Side-chain variation in a minibinder against UPF0738 protein ABW02_12355

The target is UPF0738 protein ABW02_12355, from Bacillaceae.

Target sequence: MKQKWQIKETIKKENELVFQLQEDVNLENAKACGQILVDSDALAFIYLLEKENEYVYLEIPESLWKDCKQALESNSSFFVKDEKGHLLLENFKEELEYLIENIRGNGNYGEDMEKGVSSVFL

Starting minibinder sequence: GDEEKLKKVKEFFKKNPDISDRFKKILEEGGLEKLIKIMKALVEVKQYSEEQREKLKELLKKIE

Modelled complex:
């Protein structure tokens, strides 16, 4: 059974974008997998985490993409945070940049996803 | 063995070049087991077209 984690808010720092998780979510022993998937139905990018040998889906919805764009432009690092600590989201910039380019003009992702990505990132 | 599975995976890459660049990288870095796990995740999140997901499911049946 795959868990989806929701981002409560973003915290913008000079060279970092931090995804703050809901209070009941725990990063203990979570690993960053360095892969981003696309959920076109949800209009979201999914950063893969792994906890207890199962994938956890960090959902990054369209409402947060403007913050992501700004972080890409400033070459910021990306983190996810719970109440106790934080975790570097390895390879985030590389994966997101690849997907933005791959989605460009690509009907396979669906019209709403392509339009949303183009509107924010291009 | 794994040689037979890898042959099927490489044939899939040849027939589906538009989605295979990342799969090639995943295979090189994490091996067949990691690739299978990622492909299952891609099907679950409904990435790609329905047709492409069916081809992934067909491949998974052959190499799992």
């Amino acid at each position: 059974m795959k868990q989806k984690w929701q981002i409560k808010e973003t915290i913008k720092k000079e060279n970092e974008l931090v995804f703050q998780l809901q209070e009941d979510v725990n990063l203990e022993n979570a690993k960053a997998c360095g892969q981003i998937l696309v959920d076109s139905d949800a209009l979201a990018f999914i950063y893969l985490l792994e906890k207890e040998n199962e994938y956890v889906y960090l959902e990054i919805p369209e409402s947060l993409w403007k913050d992501c764009k700004q972080a890409l432009e400033s070459n910021s690092s990306f983190f996810v945070k719970d109440e106790k600590g934080h975790l570097l989201l390895e390879n985030f910039k590389e994966e997101l940049e690849y997907l933005i380019e791959n989605i460009r003009g690509n009907g396979n992702y669906g019209e709403d996803m392509e339009k949303g990505v183009s509107s924010v990132f291009l | 063995g794994d040689e037979e599975k890898l042959k099927k995976v490489k044939e899939f890459f040849k027939k589906n070049p538009d989605i295979s660049d990342r799969f090639k990288k995943i295979l090189e870095e994490g091996g067949l087991e990691k690739l299978i796990k990622i492909m299952k995740a891609l099907v679950e999140v409904k990435q790609y077209s329905e047709e492409q997901r069916e081809k992934l499911k067909e491949l998974l049946k052959k190499i799992e």

All structures and binding effects described here are computational predictions, not experimental measurements.

1. V to R at position 45 and Q to L at position 47: predicted binding deteriorates sharply versus the parent, the best design so far, which here is the starting sequence. Binder V45, in helix 3, rests against target L37 and Y57, while binder Q47, in the following loop, hydrogen-bonds to the backbone of target V38. The candidate cannot be placed reliably on the target. Burying a charge and removing a hydrogen-bonding amide could both be costly, but their effects are not separated.

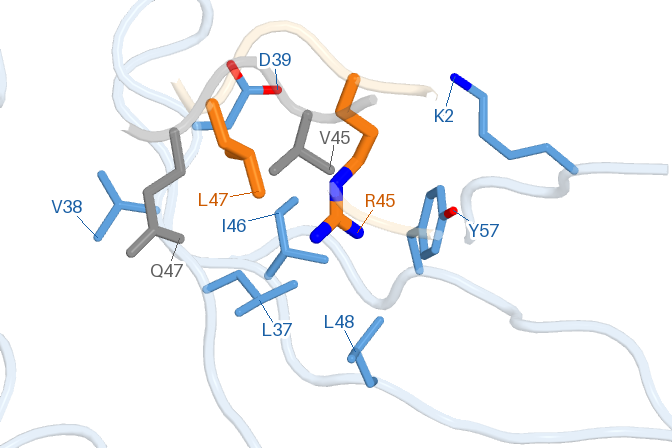
V to R at position 45 and Q to L at position 47, with old side chains in gray, new ones in orange and target residues, including L37, V38 and Y57, in blue. These views use one predicted model apiece and draw its polar contacts as dashes; some don't hold up in repeat predictions, and the text doesn't count them.

2. The main point about E to G at position 44 is that it weakens the predicted interaction. In the parent, this helix 3 glutamate forms a salt bridge with target K2 and a hydrogen bond to target Y57. The candidate has no dependable bound model, but glycine cannot supply either side-chain interaction and may also loosen the helix.

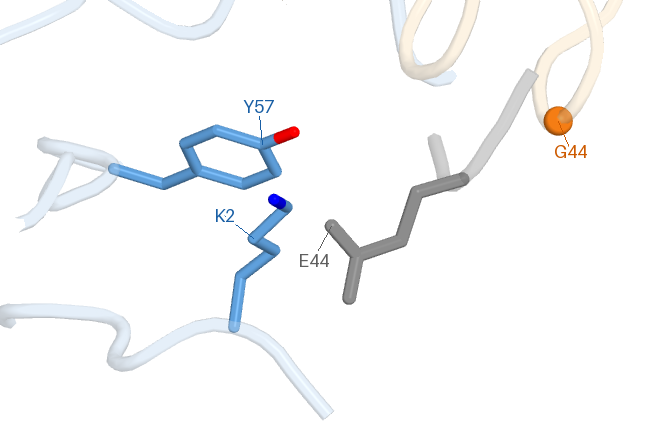
E to G at position 44, beside target K2 and Y57.

3. The S to K substitution at position 49 greatly enhances predicted affinity. The serine, in the loop before helix 4, only grazes target N108, whereas the lysine lies against target N108 and G110 and forms a main-chain hydrogen bond with the N108 backbone. Binder I19 also gains contact with target N108, and binder E44 with target M1. The benefit may come from a better-seated loop rather than from the charge, since no new salt bridge appears. This candidate becomes the parent.

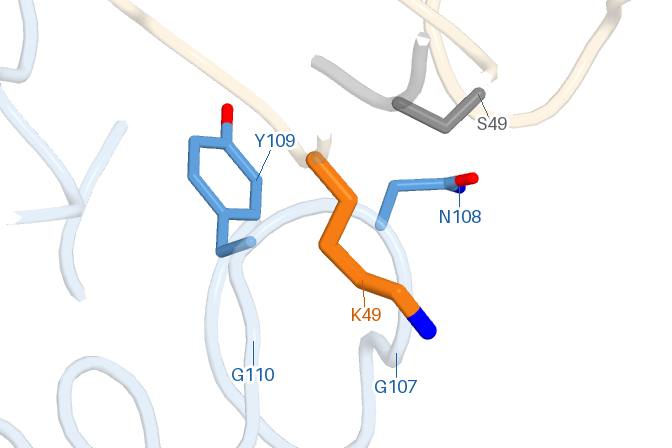
S to K at position 49, with target G107, N108, Y109 and G110.

4. Once L to K at position 42 and E to Y at position 44 are introduced, binding is expected to decrease relative to the parent. The lysine keeps the leucine's contact with target L37. The tyrosine lies against target K2, K4 and Y57, but lacks the glutamate's hydrogen bonds to target Y57 and to the backbone of target M1 and K2. Their loss is a plausible cause, although a charge beside nonpolar L37 may contribute.

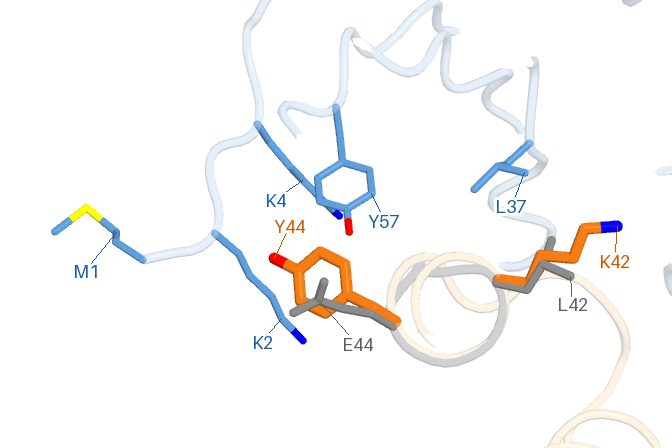
L to K at position 42 and E to Y at position 44, among target M1, K2, K4, L37 and Y57.

5. With K to W at position 37 applied, modelled binding is much reduced. Tryptophan keeps this helix 3 position against target Y55 and adds a hydrogen bond to it, but the salt bridge with target E50 disappears. Binder I38 also loses contact with target Y55, and binder R22 loses its hydrogen bond to the backbone of target I36. These wider losses suggest that the bulky ring disturbs how the helix sits.

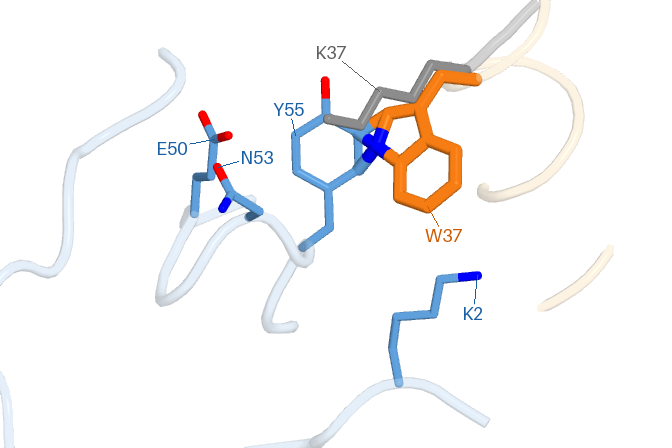
K to W at position 37, near target E50, N53 and Y55.

6. Owing to K to V at position 34 and Q to Y at position 52, the predicted interaction is severely undermined. Binder K34 only brushes target Y55, and valine makes no consistent contact. In helix 4, tyrosine stays against target N108 but forfeits the glutamine's hydrogen bond, while binder I19 and Y48 lose their packing on that same residue. Disruption around target N108 is a reasonable explanation, though an effect of the valine cannot be excluded.

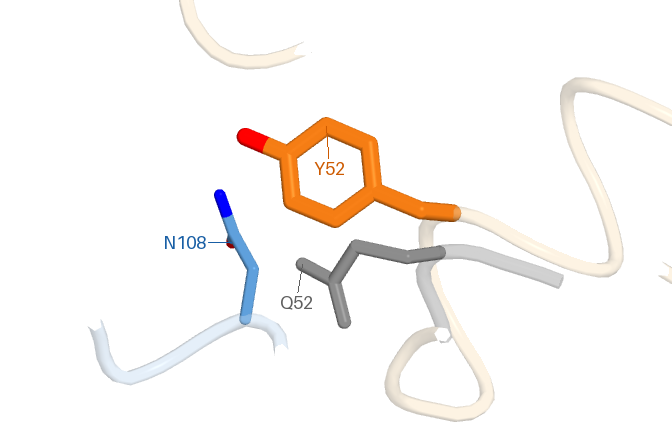
Q to Y at position 52, beside target N108.

7. I to V at position 38 and Q to N at position 52: computed binding deteriorates greatly versus the parent. Each mutation shortens a side chain by one carbon. Valine scarcely reaches target Y55, on which the isoleucine rests, and asparagine keeps the hydrogen bond to target N108 without the accompanying packing. The main-chain bond between binder Q47 and target V38 is also lost. Reach therefore seems to matter at one or both positions.

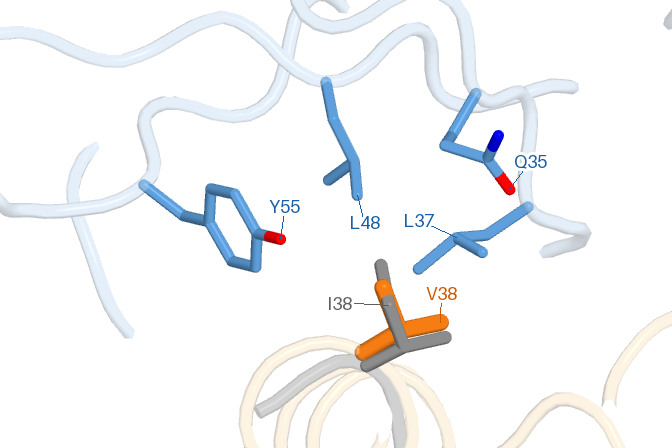
I to V at position 38, with target Q35, L37, L48 and Y55.

8. The notable feature of E to G at position 44, now made in the parent carrying K49, is that it greatly weakens the predicted interaction. Here the glutamate hydrogen-bonds to target Y57 and to the backbone of target M1 and K2. Again no reliable bound arrangement emerges, consistent with this side chain helping to fasten helix 3 to the target.

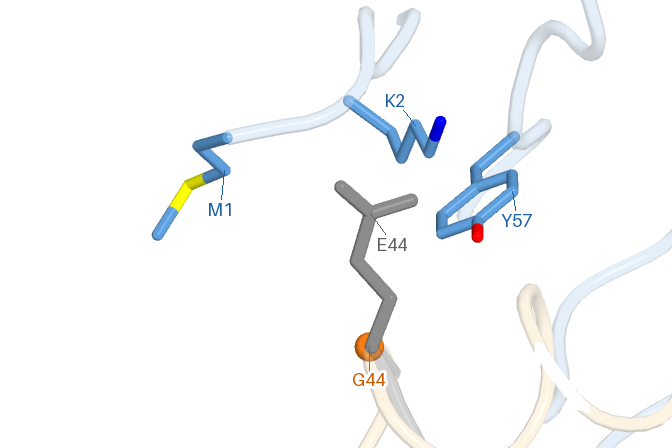
E to G at position 44, near target M1, K2 and Y57.

9. The paired substitutions A to L at position 41 and Y to F at position 48 strongly reduce predicted affinity. Phenylalanine preserves the tyrosine's contacts with target S40, N108 and Y109. Leucine adds target L37 and L48 to the alanine's contacts with target Y55 and Y57, yet binder K37, one helical turn away, loses both target E50 and Y55. The larger residue may wedge helix 3 outward, although the missing hydroxyl at position 48 is not tested separately.

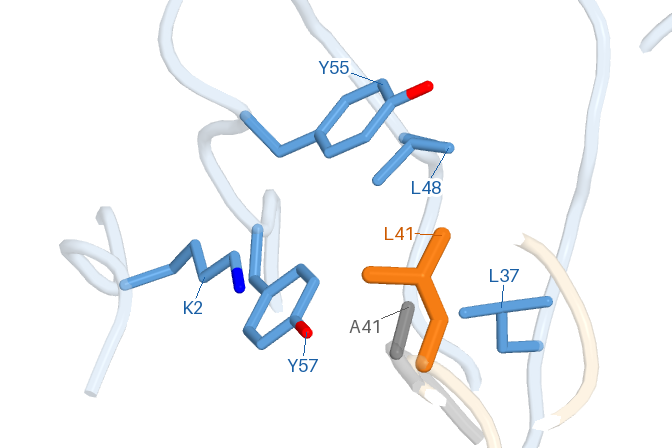
A to L at position 41, among target L37, L48, Y55 and Y57.

10. Once E to D at position 44 is introduced, binding is expected to stay about level with the parent. Aspartate retains the hydrogen bond and packing with target Y57 but no longer reaches the backbone of target M1 and K2. Together with the glycine and tyrosine candidates, this suggests that the bond to Y57 is the more important interaction. The parent keeps E44.

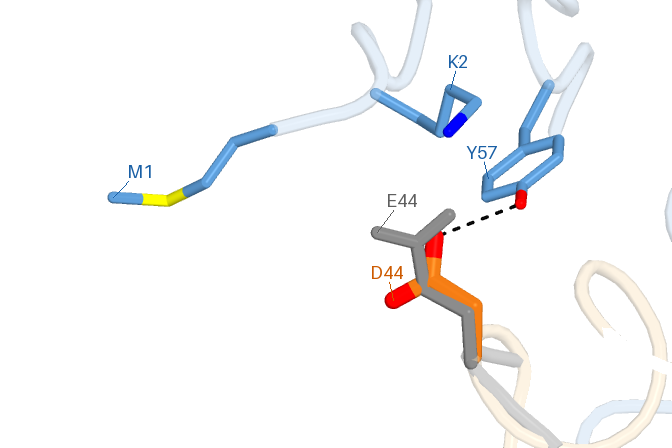
E to D at position 44, with target M1, K2 and Y57.

11. With R to F at position 22 applied, predicted binding is enhanced. The arginine, in helix 2, forms a salt bridge with target E95 and a hydrogen bond to the backbone of target I36. Phenylalanine instead settles against target L37 and L99, a nonpolar surface that probably suits its ring. Binder K25 takes over the pairing with target E95, and binder R53 gains a salt bridge with target D41. The mutation is carried forward.

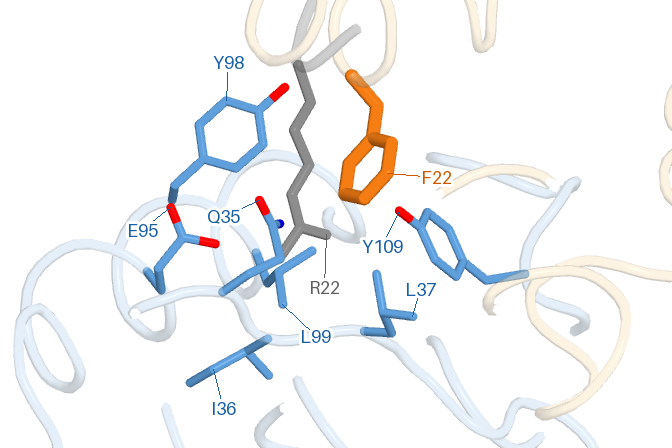
R to F at position 22, among target I36, L37, E95, Y98 and L99.

12. Following D to H at position 18, the modelled interaction is essentially undisturbed. This loop residue keeps the hydrogen bond from its backbone to target N106 but loses the one to target N108. The latter bond appears dispensable, and the parent remains as it is.

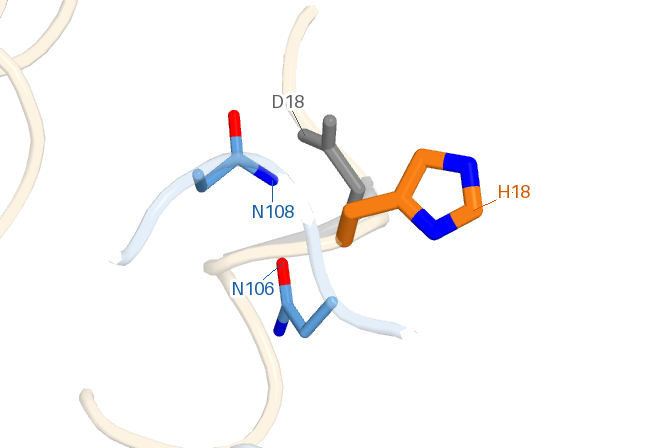
D to H at position 18, beside target N106 and N108.

13. Q to W at position 47: predicted binding deteriorates sharply versus the parent. Glutamine bonds to the backbone of target V38 through both its main chain and its side chain, and fits against target V38 and Y109. Tryptophan loses those bonds and hardly touches either residue, while binder F22 and V45 lose contact with target L37. The site apparently needs a slender polar side chain and accommodates a large ring poorly.

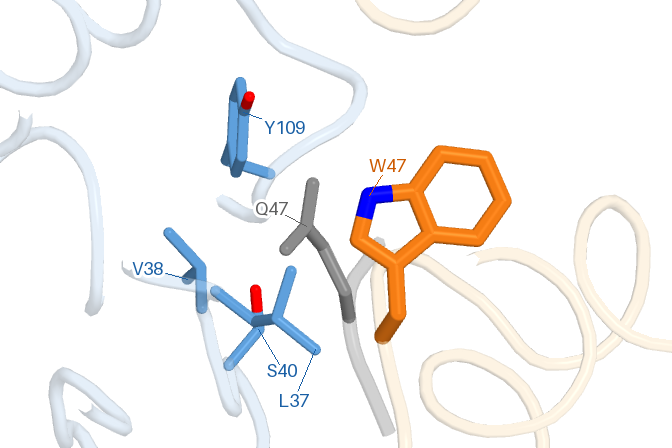
Q to W at position 47, with target L37, V38, S40 and Y109.

14. The main point about K to F at position 46 is that it weakens the computed interaction. Either loop residue makes a main-chain hydrogen bond with target S40 and lies against target D41, so the local contacts do not explain the result. Lysine may better complement the negative charge of D41, and the loss of the salt bridge between binder E44 and target K2 may also matter.

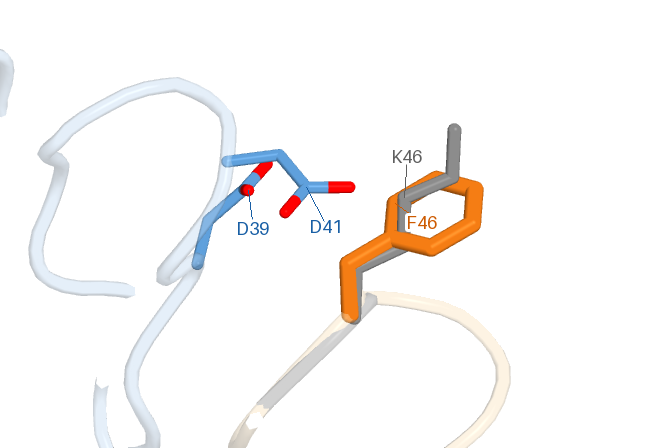
K to F at position 46, near target D39 and D41.

15. The substitutions G to K at position 30 and L to A at position 42 together enhance predicted affinity. The glycine, in helix 2, has no persistent target contact, whereas lysine hydrogen-bonds to target Q35. Position 42 only skims target L37 with either side chain. Binder I38 also gains packing on target Q35, and binder D18 on target N108. Closer engagement of Q35 is a plausible cause, but neither mutation is isolated, and both pass into the new parent.

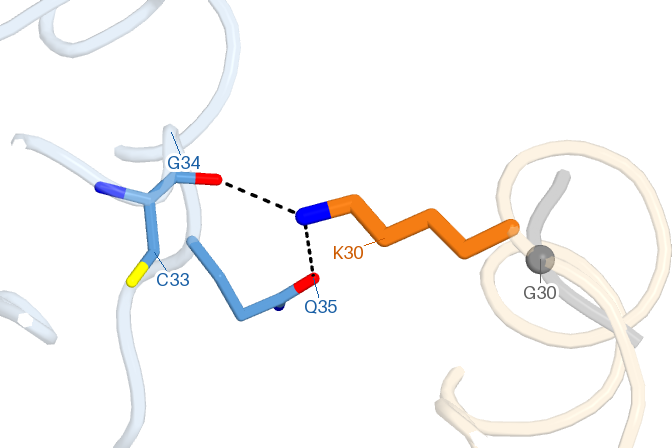
G to K at position 30, beside target C33, G34 and Q35.

16. Once F to Y at position 22 and Y to Q at position 48 are introduced, binding is expected to fall steeply. The new tyrosine keeps contact with target L37 and L99 and adds hydrogen bonds to target Q35, E95 and the I36 backbone. Glutamine gains a hydrogen bond to target Y109, but the backbone bond from position 48 to target S40 is lost, and binder D18 and I19 separate from target N108. The added bonds may fail to repay burial of a hydroxyl, removal of the loop's aromatic ring, or both.

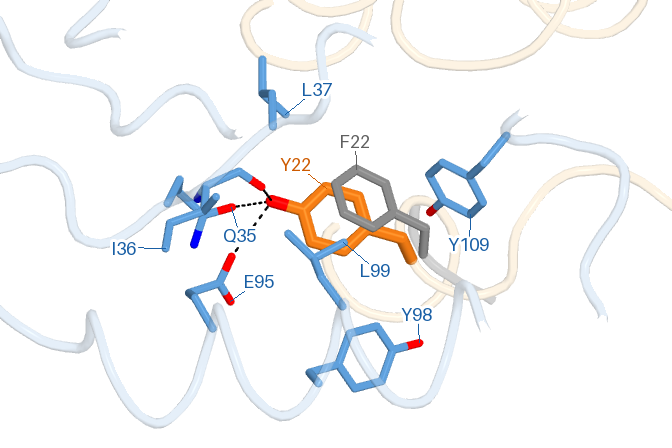
F to Y at position 22, among target Q35, I36, L37, E95, Y98 and L99.

17. With D to N at position 18 applied, predicted binding is roughly maintained. Asparagine reproduces the aspartate's hydrogen bond and packing with target N108. As with histidine, the result suggests that a negative charge is unnecessary here. The parent retains D18.

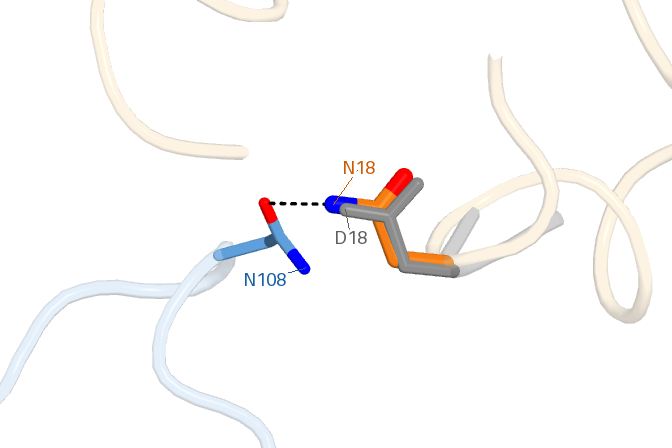
D to N at position 18, beside target N108.

18. Following K to E at position 37, the computed interaction is largely undisturbed. The charge reversal removes the salt bridge with target E50, but glutamate stays against target Y55 and hydrogen-bonds to it. Tryptophan makes the same exchange, and both mutations cost binder I38 its contact with Y55, so neither loss alone explains why tryptophan fares so poorly. Bulk is the likelier difference. The parent keeps K37.

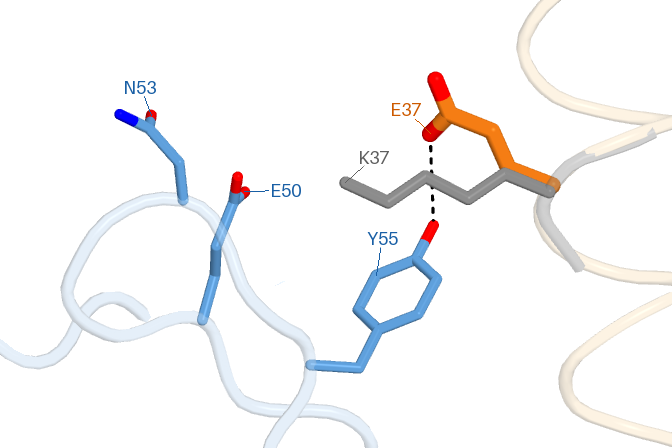
K to E at position 37, near target E50, N53 and Y55.

19. A to S at position 42: predicted binding holds about steady versus the parent. Both small residues make only marginal contact with target L37, which probably explains why the hydroxyl is tolerated. Nearby, a backbone hydrogen bond to target S40 shifts from binder Y48 to binder Q47. The serine is not carried forward.

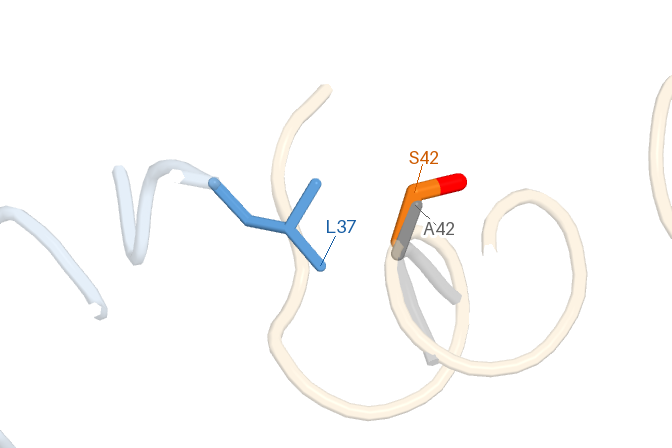
A to S at position 42, beside target L37.

The best design overall is candidate 15, which is predicted to bind far better than the starting sequence. It carries S to K at position 49, R to F at position 22, G to K at position 30 and L to A at position 42.

Final sequence: GDEEKLKKVKEFFKKNPDISDFFKKILEEKGLEKLIKIMKAAVEVKQYKEEQREKLKELLKKIE

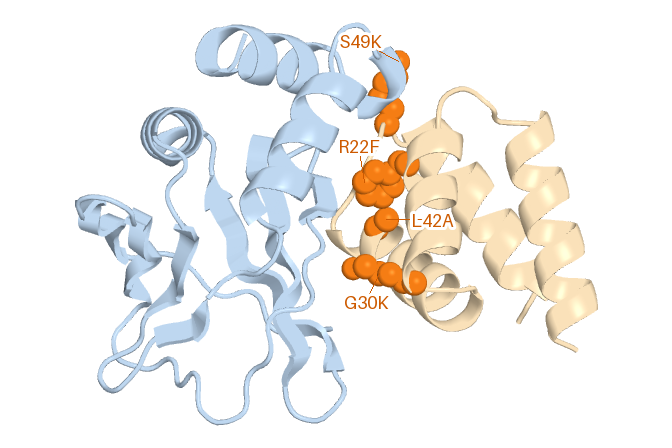
The whole final complex, with the target in pale blue, the binder in pale orange and side chains that differ from the start as orange spheres.

The predictions favor a binder whose loop at positions 46 to 49 uses its backbone to hydrogen-bond with target V38, S40 and N108. The preferred side chains are lysine at 46 beside target D41, glutamine at 47 reaching the target V38 backbone, tyrosine at 48 against target N108 and Y109, and lysine rather than serine at 49. Glutamine at 52 adds a further hold on target N108, although positions 48 and 52 are varied only alongside other mutations.

On helix 2, the models favor phenylalanine at 22 against target L37 and L99, with lysines at 25 and 30 reaching target E95 and Q35. On helix 3, they favor an acidic residue at 44 that can hydrogen-bond to target Y57. Paired mutations also suggest keeping isoleucine at 38, alanine at 41 and valine at 45, nonpolar residues sized to the surface formed by target L37, Y55 and Y57. Position 18 tolerates other polar residues, position 37 accepts either charge, and position 42 can be small.

The predictions argue against glycine at 44, tryptophan at 37 or 47, and phenylalanine at 46. They also caution against adding local contacts at the expense of neighboring ones, since predicted binding to this target appears to depend on the helices and loop remaining seated together.